# A nanobody on the helical face of a STAS domain

The surface covered in this study consists of two helical stretches and their adjoining loops, where exposed aliphatic side chains lie beside polar and acidic ones. It belongs to a STAS domain-containing protein from Micromonosporaceae, and the binder is a nanobody. All structures and binding outcomes here are computed predictions, and none comes from an experiment.

Target sequence: MSAVQVEVTGELDLATAPALLEQVRTTLAGRPDAIVLDLTGVTFCDSSGINALVDAHTLAGAGGTTLRVTNPQRITRRALEITGVLPLLTGA

Starting nanobody: EVQLVESGGGLVQAGGSLRLSCVASGITIENRILAWYRQPPGNERDWVATIVRKLTIYADSVKGRFTVSRDNAKNTLYLQMNSLEPEDTATYYCWDADSGIWGQGTLVTVSS

Backbone model:
């Protein structure tokens, strides 16, 4: 089983979503079993950021790769909780 | 001027079904993260279901019984509720994540 850790920093929003998805696409080229997005450094996440995380999860899953997130800080965790996506993205 | 208007609530016997509608104006629902919440009498609002992109996500208590969907042409979010139980009694709200706007709610009462 192979897992690739990806650090995500700064804002997750409309402006940054394409870069996140390209990072995930590049990581998927190695055909890992899992990708873990470490959100420790994420300072802001709006609805466009959540859409990007869901898009990344869907893209990975289409090729059989499990994508999870870890370490959402308090604000990001709250945003994922109130939209209901946190269990999907954490695998809980 | 985002507005969400829920409808379709009412009184139904346990085991029955209802379909709730949430008509949006001031936004186009197609690419929105939209959710249903419910507030049982005397309790806080509880998350029920979310639609994001092509994915639908449900609270464990409603999984298998409720289905969320959207009709982009009618700018309407739906909640199909089957096999209703008395504990499903609540005011149901739709919610748009981007604007933070709630609808006014529609009351569902499930009698045993």
């Amino acid at each position: 089983m192979s897992a690739v850790q990806v650090e995500v920093t700064g804002e997750l929003d409309l402006a940054t979503a394409p870069a996140l998805l390209e990072q995930v696409r590049t990581t998927l080229a190695g055909r890992p079993d899992a990708i873990v997005l470490d959100l420790t450094g994420v300072t802001f996440c709006d609805s466009s950021g959540i859409n990007a995380l869901v898009d990344a999860h869907t893209l990975a899953g289409a090729g059989g790769t499990t994508l999870r997130v870890t370490n959402p800080q308090r604000i990001t965790r709250r945003a994922l909780e109130i939209t209901g996506v946190l269990p999907l993205l954490t695998g809980a | 001027e985002v507005q969400l208007v829920e409808s379709g609530g009412g009184l139904v016997q346990a085991g029955g079904s209802l379909r709730l509608s949430c008509v949006a104006s001031g936004i186009t629902i197609e690419n929105r993260i939209l959710a249903w919440y419910r507030q049982p009498p005397g309790n806080e609002r509880d998350w029920v279901a979310t639609i994001v992109r092509k994915l639908t996500i449900y609270a464990d208590s409603v999984k298998g019984r409720f289905t969320v969907s959207r009709d982009n042409a009618k700018n309407t979010l739906y909640l199909q509720m089957n096999s209703l139980e008395p504990e499903d009694t609540a005011t149901y709200y739709c919610w748009d994540a981007d604007s933070g706007i709630w609808g006014q709610g529609t009351l569902v009462t499930v009698s045993s």

Residues are numbered sequentially along each chain, without an antibody numbering scheme. Each variant is compared with the parent sequence, the best design up to that point.

At the outset, the nanobody's CDR1 and CDR2 cover the target helix running from Ser47, and CDR2 also reaches the target's Val85 and Leu88. CDR3 and the framework residues Tyr37 and Trp47 meet the target's Ile82 to Gly84, with CDR3 extending to Ser47.

## The centre of the site and the surrounding loops

A variant combining Ile33Leu, Ile57Leu, Asp98Asn and Gly100Lys is predicted to weaken binding. Leu33 keeps the target's Ile50 and Thr83 but loses Ser47 and Asn51, while Leu57 keeps Val85 and loses Leu88. Asn98 preserves the hydrogen bond to the target's Ser47, and Lys100 finds no lasting partner. Reduced packing may contribute, but no single mutation can be blamed.

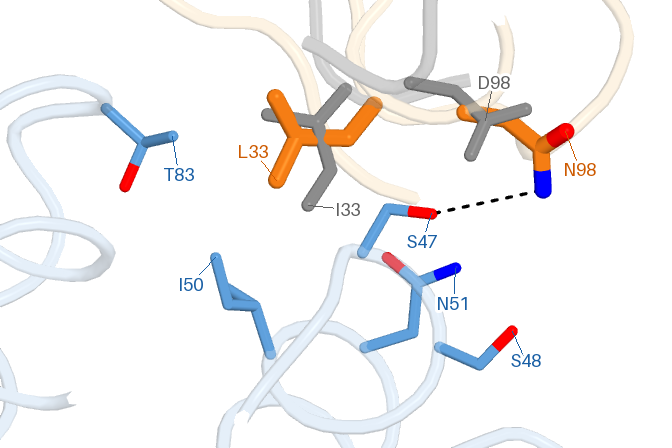
Ile33Leu and Asp98Asn near Ser47, Ile50 and Thr83, with old side chains gray, new ones orange and target residues blue. Only one of the repeated predictions is pictured each time, with dashes for its possible hydrogen bonds; only those that persist from model to model count as bonds in the text.

Together, Ile33Leu, Thr50Ser, Arg53Trp and Leu55Trp are predicted to weaken binding greatly. The complex cannot be modelled reliably, so the new contacts are unknown. The change removes Arg53's salt bridge to the target's Asp55, and a bulky indole may fit poorly where Leu55 meets the target's Leu88.

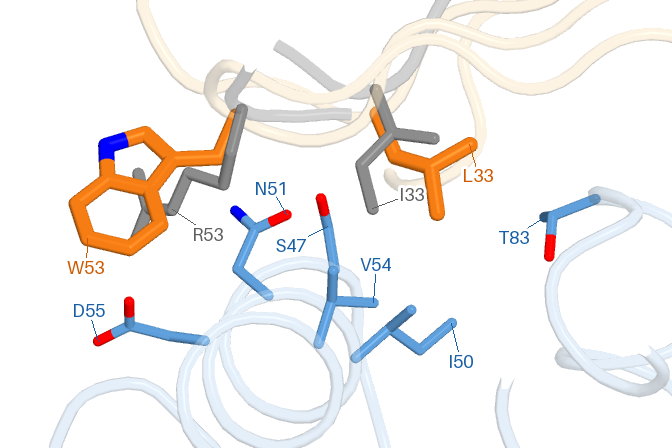
Ile33Leu and Arg53Trp with the target's Ile50, Asn51 and Asp55.

With Asn31Asp, Arg53Thr, Ala97Ile and Asp98Ser, predicted binding falls sharply, leaving no trustworthy arrangement. Threonine cannot reproduce the salt bridge to the target's Asp55, and isoleucine adds bulk beside its Thr83. Either could matter.

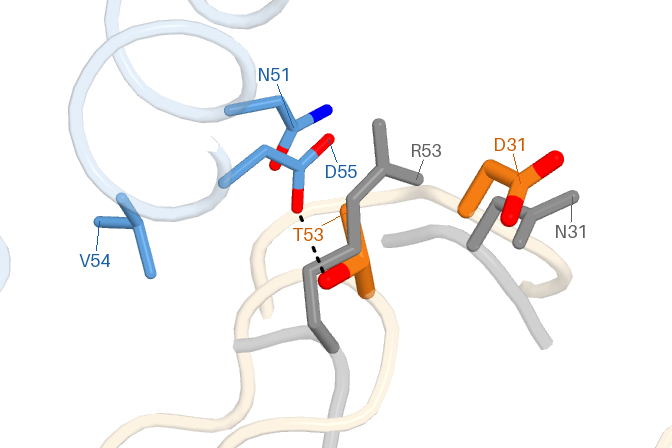
Arg53Thr and Asn31Asp with the target's Asn51, Val54 and Asp55.

Ile33Asn alone is predicted to weaken binding severely. In the parent sequence, this CDR1 side chain nestles among the target's Ser47, Ile50, Asn51 and Thr83. The variant's structure is uncertain, but a polar amide is probably costly to bury against Ile50.

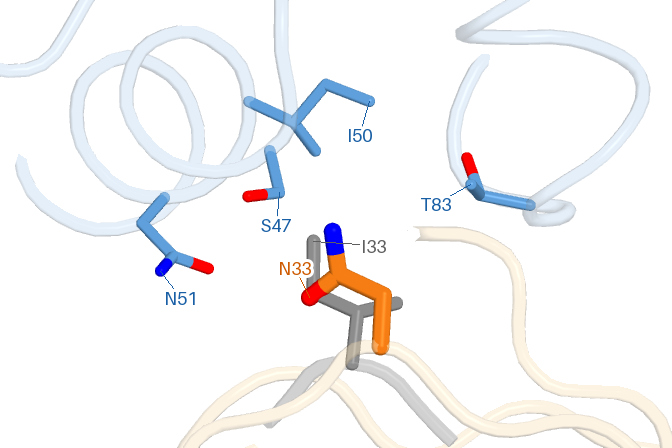
Ile33Asn amid the target's Ser47, Ile50, Asn51 and Thr83.

Combining Ile33Pro, Leu55Lys, Ile57Arg and Asp98Tyr brings a large predicted loss of binding, with no dependable model. Two charges replace the hydrocarbon that covers the target's Val85 and Leu88, and proline may distort CDR1. These effects cannot be separated.

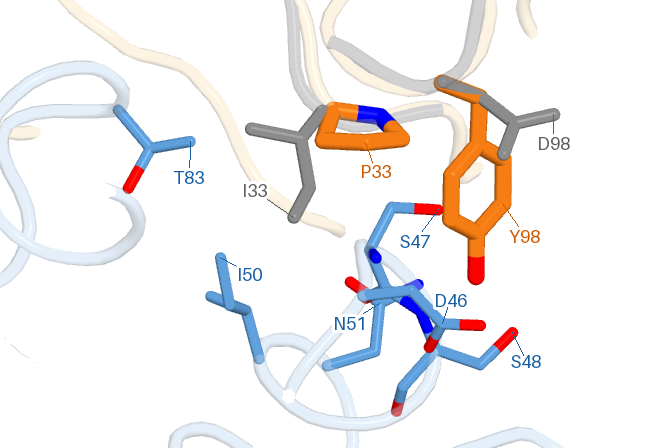
Ile33Pro and Asp98Tyr, overlaid on the parent's pose, near the target's Asp46, Ser47 and Ile50.

## Along the helix from Ser47 to Thr58

The set Ile33Leu, Val52Thr, Ile57Leu and Asp98Trp is predicted to strengthen binding and becomes the parent sequence. Leu33 touches the target's Ile50 and Thr83, Leu57 touches Val85, and Thr52 retains valine's contact with Val54. Trp98 gives up the hydrogen bond to the target's Ser47 and only grazes it and Asp46. Meanwhile, Arg53 gains a main-chain hydrogen bond to the target's Asn51, and Lys54 settles against Asp55.

Both leucines also occur in the first variant, so attention falls on Thr52 and Trp98, though neither is isolated. Removing a carboxylate near the target's Asp46 could help, but Asp98Asn does that too and cannot rescue its variant.

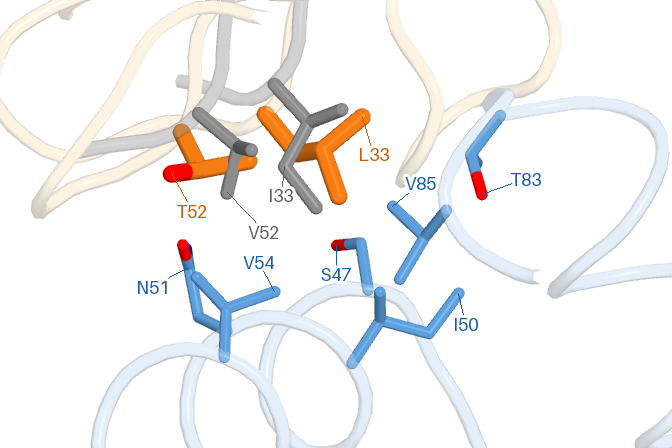
Ile33Leu and Val52Thr with the target's Ile50, Val54 and Thr83.

Ala97Gly is predicted to strengthen binding further and is carried forward. Alanine only brushes the target's Ser47 and Thr83, and glycine brushes Ser47 alone. However, the main chain of Trp98 now hydrogen-bonds to Ser47, and Lys54 reaches the target's Thr58, although Leu33 loses Thr83. Dropping the methyl group may let CDR3 settle closer to the helix.

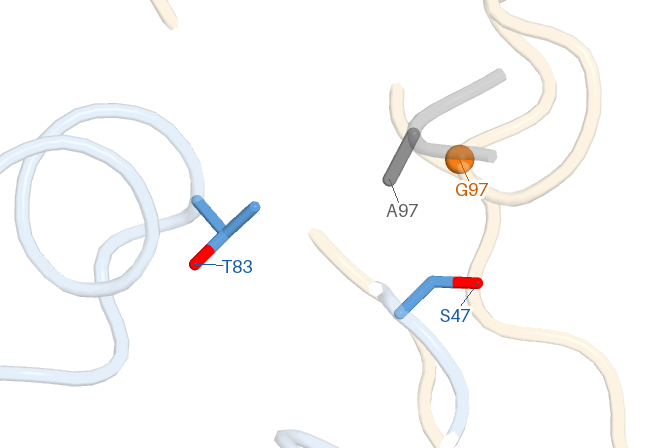
Ala97Gly beside the target's Ser47 and Thr83.

For Arg53Glu, the prediction is far weaker binding and an unresolved complex. Arginine lies against the target's Asn51 and pairs with Asp55. Glutamate would put one carboxylate near another, probably turning attraction into repulsion.

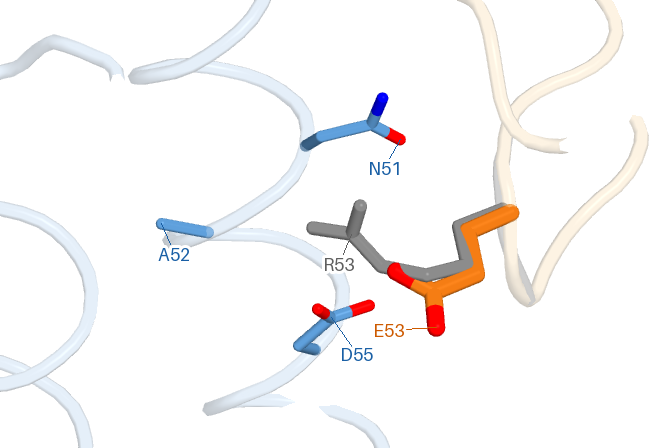
Arg53Glu, overlaid on the parent's pose, by the target's Asn51, Ala52 and Asp55.

Thr52Gln is predicted to weaken binding markedly, and its placement is uncertain. Both valine and threonine rest against the target's Val54, which suggests a space suited to a short, branched side chain and too tight for glutamine.

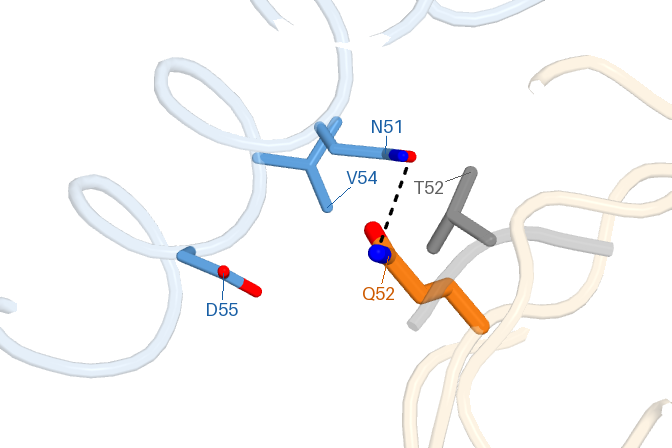
Thr52Gln near the target's Asn51, Val54 and Asp55.

Asn31Arg is predicted to weaken binding greatly, with no reliable structure. Asn31 hydrogen-bonds to the target's Asn51 through its main chain, which arginine could in principle also do. The contacts therefore leave this result unexplained.

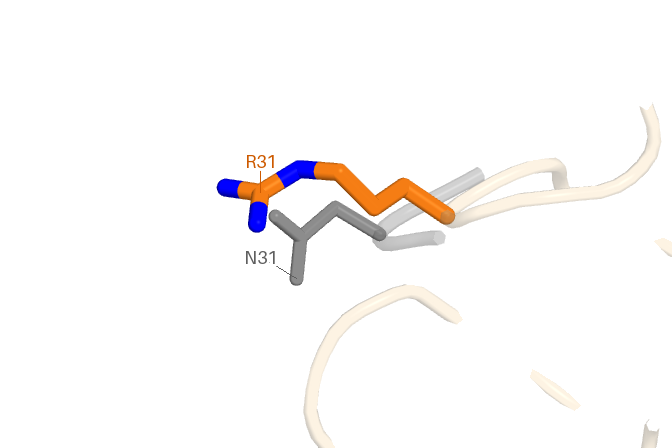
Asn31Arg, with no target residue near enough to be drawn.

## CDR2, from Asp55 to the Val85 patch

Leu57Ile leaves predicted binding essentially unchanged, and the parent sequence keeps leucine. Isoleucine touches the target's Gly84 as well as Val85, and Thr50 regains side-chain contact with the target's Thr83. Either isomer seems to cover this patch adequately, so extra contacts need not mean a better design.

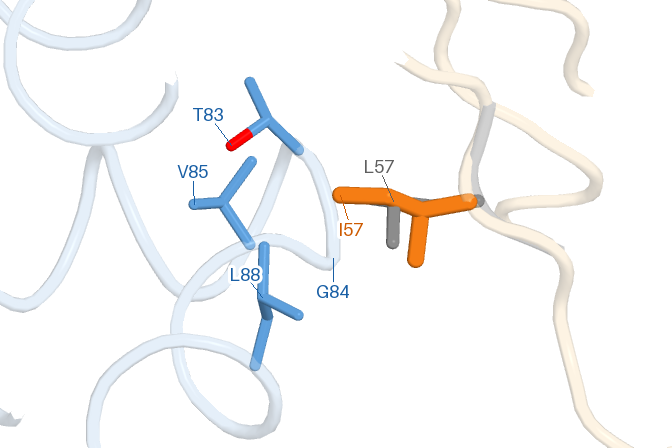
Leu57Ile with the target's Thr83, Gly84, Val85 and Leu88.

A variant with Thr52Ile, Arg53Gly, Lys54Ser and Gly97Thr is predicted to bind far more weakly and has no credible docking geometry. It removes both basic side chains facing the target's Asp55 and enlarges positions 52 and 97, offering several possible causes.

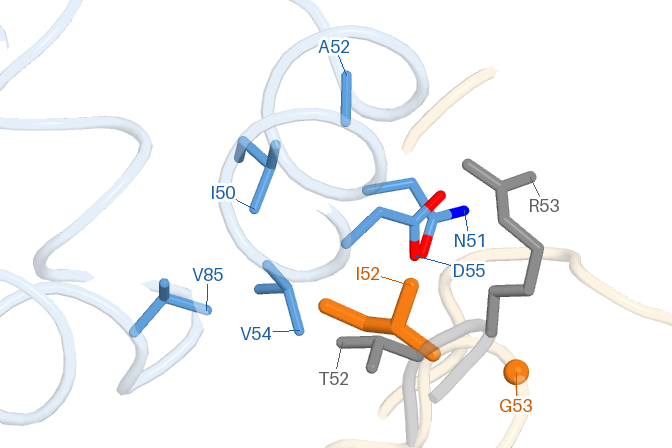
Thr52Ile and Arg53Gly, overlaid on the parent's pose, near the target's Asn51, Val54 and Asp55.

Leu33Glu, Arg53Glu, Lys54Ile and Leu57Arg together are predicted to weaken binding drastically. The geometry is unknown, but charges replace the leucines that meet the target's Ile50 and Val85. The set also includes Arg53Glu, already unfavorable alone.

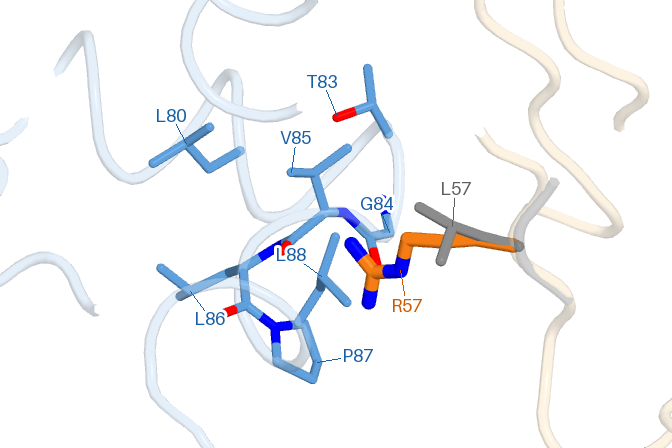
Leu57Arg, overlaid on the parent's pose, near the target's Gly84, Val85 and Leu88.

Under Leu57Ala, predicted binding drops steeply and the complex is poorly defined. A methyl group probably cannot cover the target's Val85 as leucine and isoleucine do. Size appears to matter here more than branching pattern.

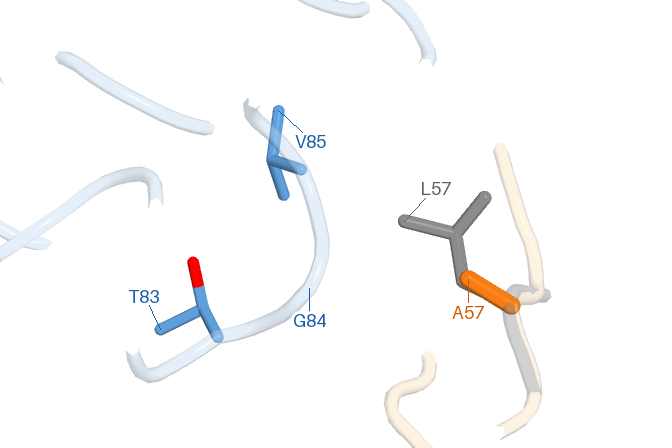
Leu57Ala, overlaid on the parent's pose, by the target's Thr83, Gly84 and Val85.

## CDR3 and its neighbors across the site

The combination of Arg32Asn, Gly97Ser, Trp98Asn and Gly100Lys is predicted to weaken binding greatly, without a convincing model. It removes the indole that now rests on the target's Asp46, along with an arginine that skims Asn51. Serine at position 97 might also hinder the loop's approach to the target's Ser47.

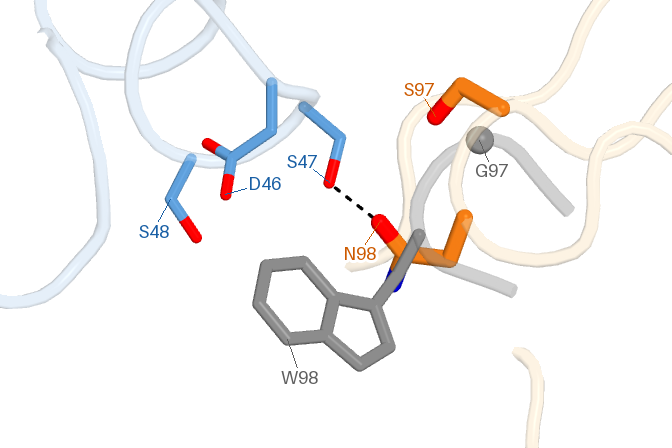
Trp98Asn and Gly97Ser with the target's Asp46, Ser47 and Ser48.

Leu33Asn gives a severe predicted weakening of binding and an uncertain structure. Leucine's contact is with the target's Ile50. As with Ile33Asn, an amide of similar size seems a poor substitute for hydrocarbon.

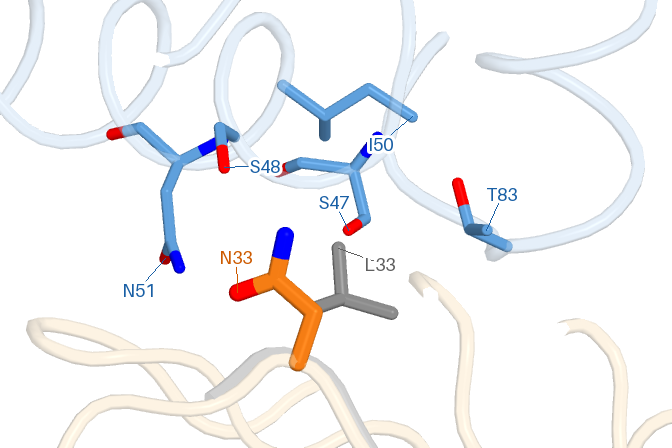
Leu33Asn, overlaid on the parent's pose, among the target's Ser47, Ile50, Asn51 and Thr83.

On its own, Gly100Lys is predicted to strengthen binding, and it joins the parent sequence. Neither residue touches the target persistently, so the contacts do not explain the gain. An effect on loop shape or overall charge is conceivable. The mutation's presence in two earlier, less favored variants shows how a combination can hide a useful change.

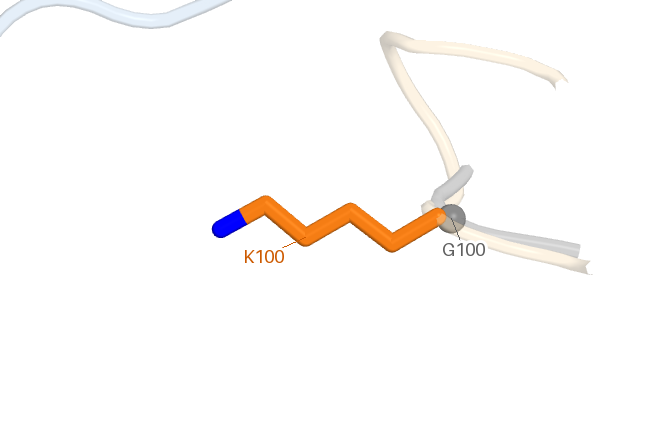
Gly100Lys, with no target residue within drawing range.

Introducing Thr50Ser, Arg53Asn, Lys54Thr and Gly97Tyr is predicted to weaken binding sharply, and no reliable complex emerges. Serine could keep the hydrogen bond to the main chain of the target's Thr83. However, Asp55 loses both cationic neighbors, and tyrosine may crowd Ser47. The individual contributions remain unknown.

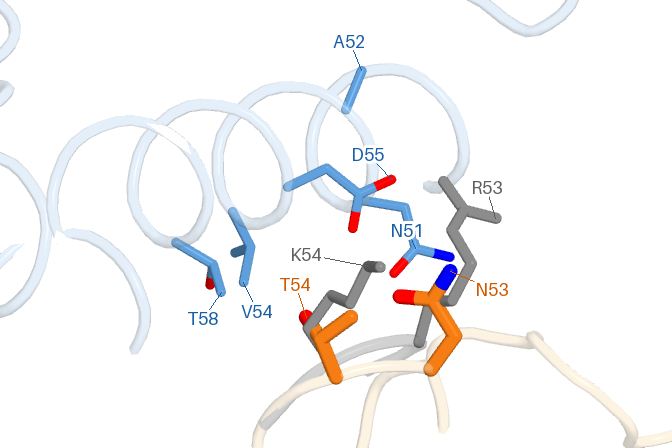
Arg53Asn and Lys54Thr, overlaid on the parent's pose, near the target's Asn51, Asp55 and Thr58.

## The interface as a whole

The best design carries Ile33Leu, Val52Thr, Ile57Leu, Ala97Gly, Asp98Trp and Gly100Lys. It is predicted to bind far more strongly than the starting nanobody, and its interface is modelled with confidence.

Final nanobody: EVQLVESGGGLVQAGGSLRLSCVASGITIENRLLAWYRQPPGNERDWVATITRKLTLYADSVKGRFTVSRDNAKNTLYLQMNSLEPEDTATYYCWDGWSKIWGQGTLVTVSS

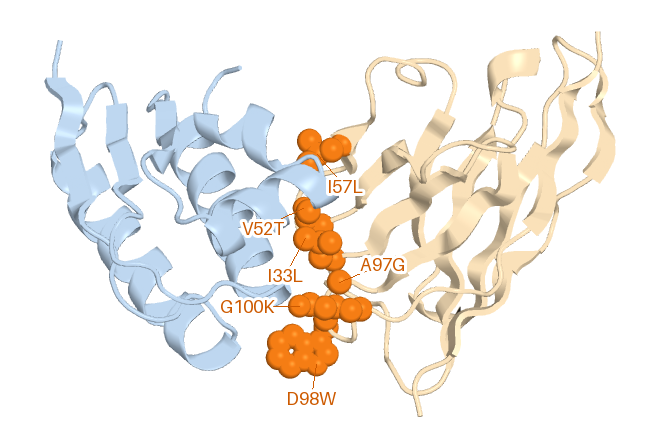
The final complex, with the target pale blue, the binder pale orange and side chains that differ from the start as orange spheres.

The predictions favor substantial aliphatic side chains at binder positions 33 and 57, against the target's Ile50 and Val85. They favor a short, branched residue at 52 beside the target's Val54, and arginine at 53, paired with Asp55 and supported by Lys54. In CDR3 they favor Gly97 and, for unclear reasons, Lys100. Trp98 lies against the target's Asp46 and hydrogen-bonds to Ser47, though its contribution is never isolated.

The binder's Tyr37 and Thr50 hydrogen-bond to the target's main chain at Ile82 and Thr83, while Trp47, Leu55 and Trp95 complete the packing. None of these is tested alone.

The predictions disfavor asparagine at binder position 33, arginine at 31, glutamine at 52, an acid at 53 and truncation to alanine at 57. Added bulk at 97 is also suspect, although most of that evidence comes from combined mutations.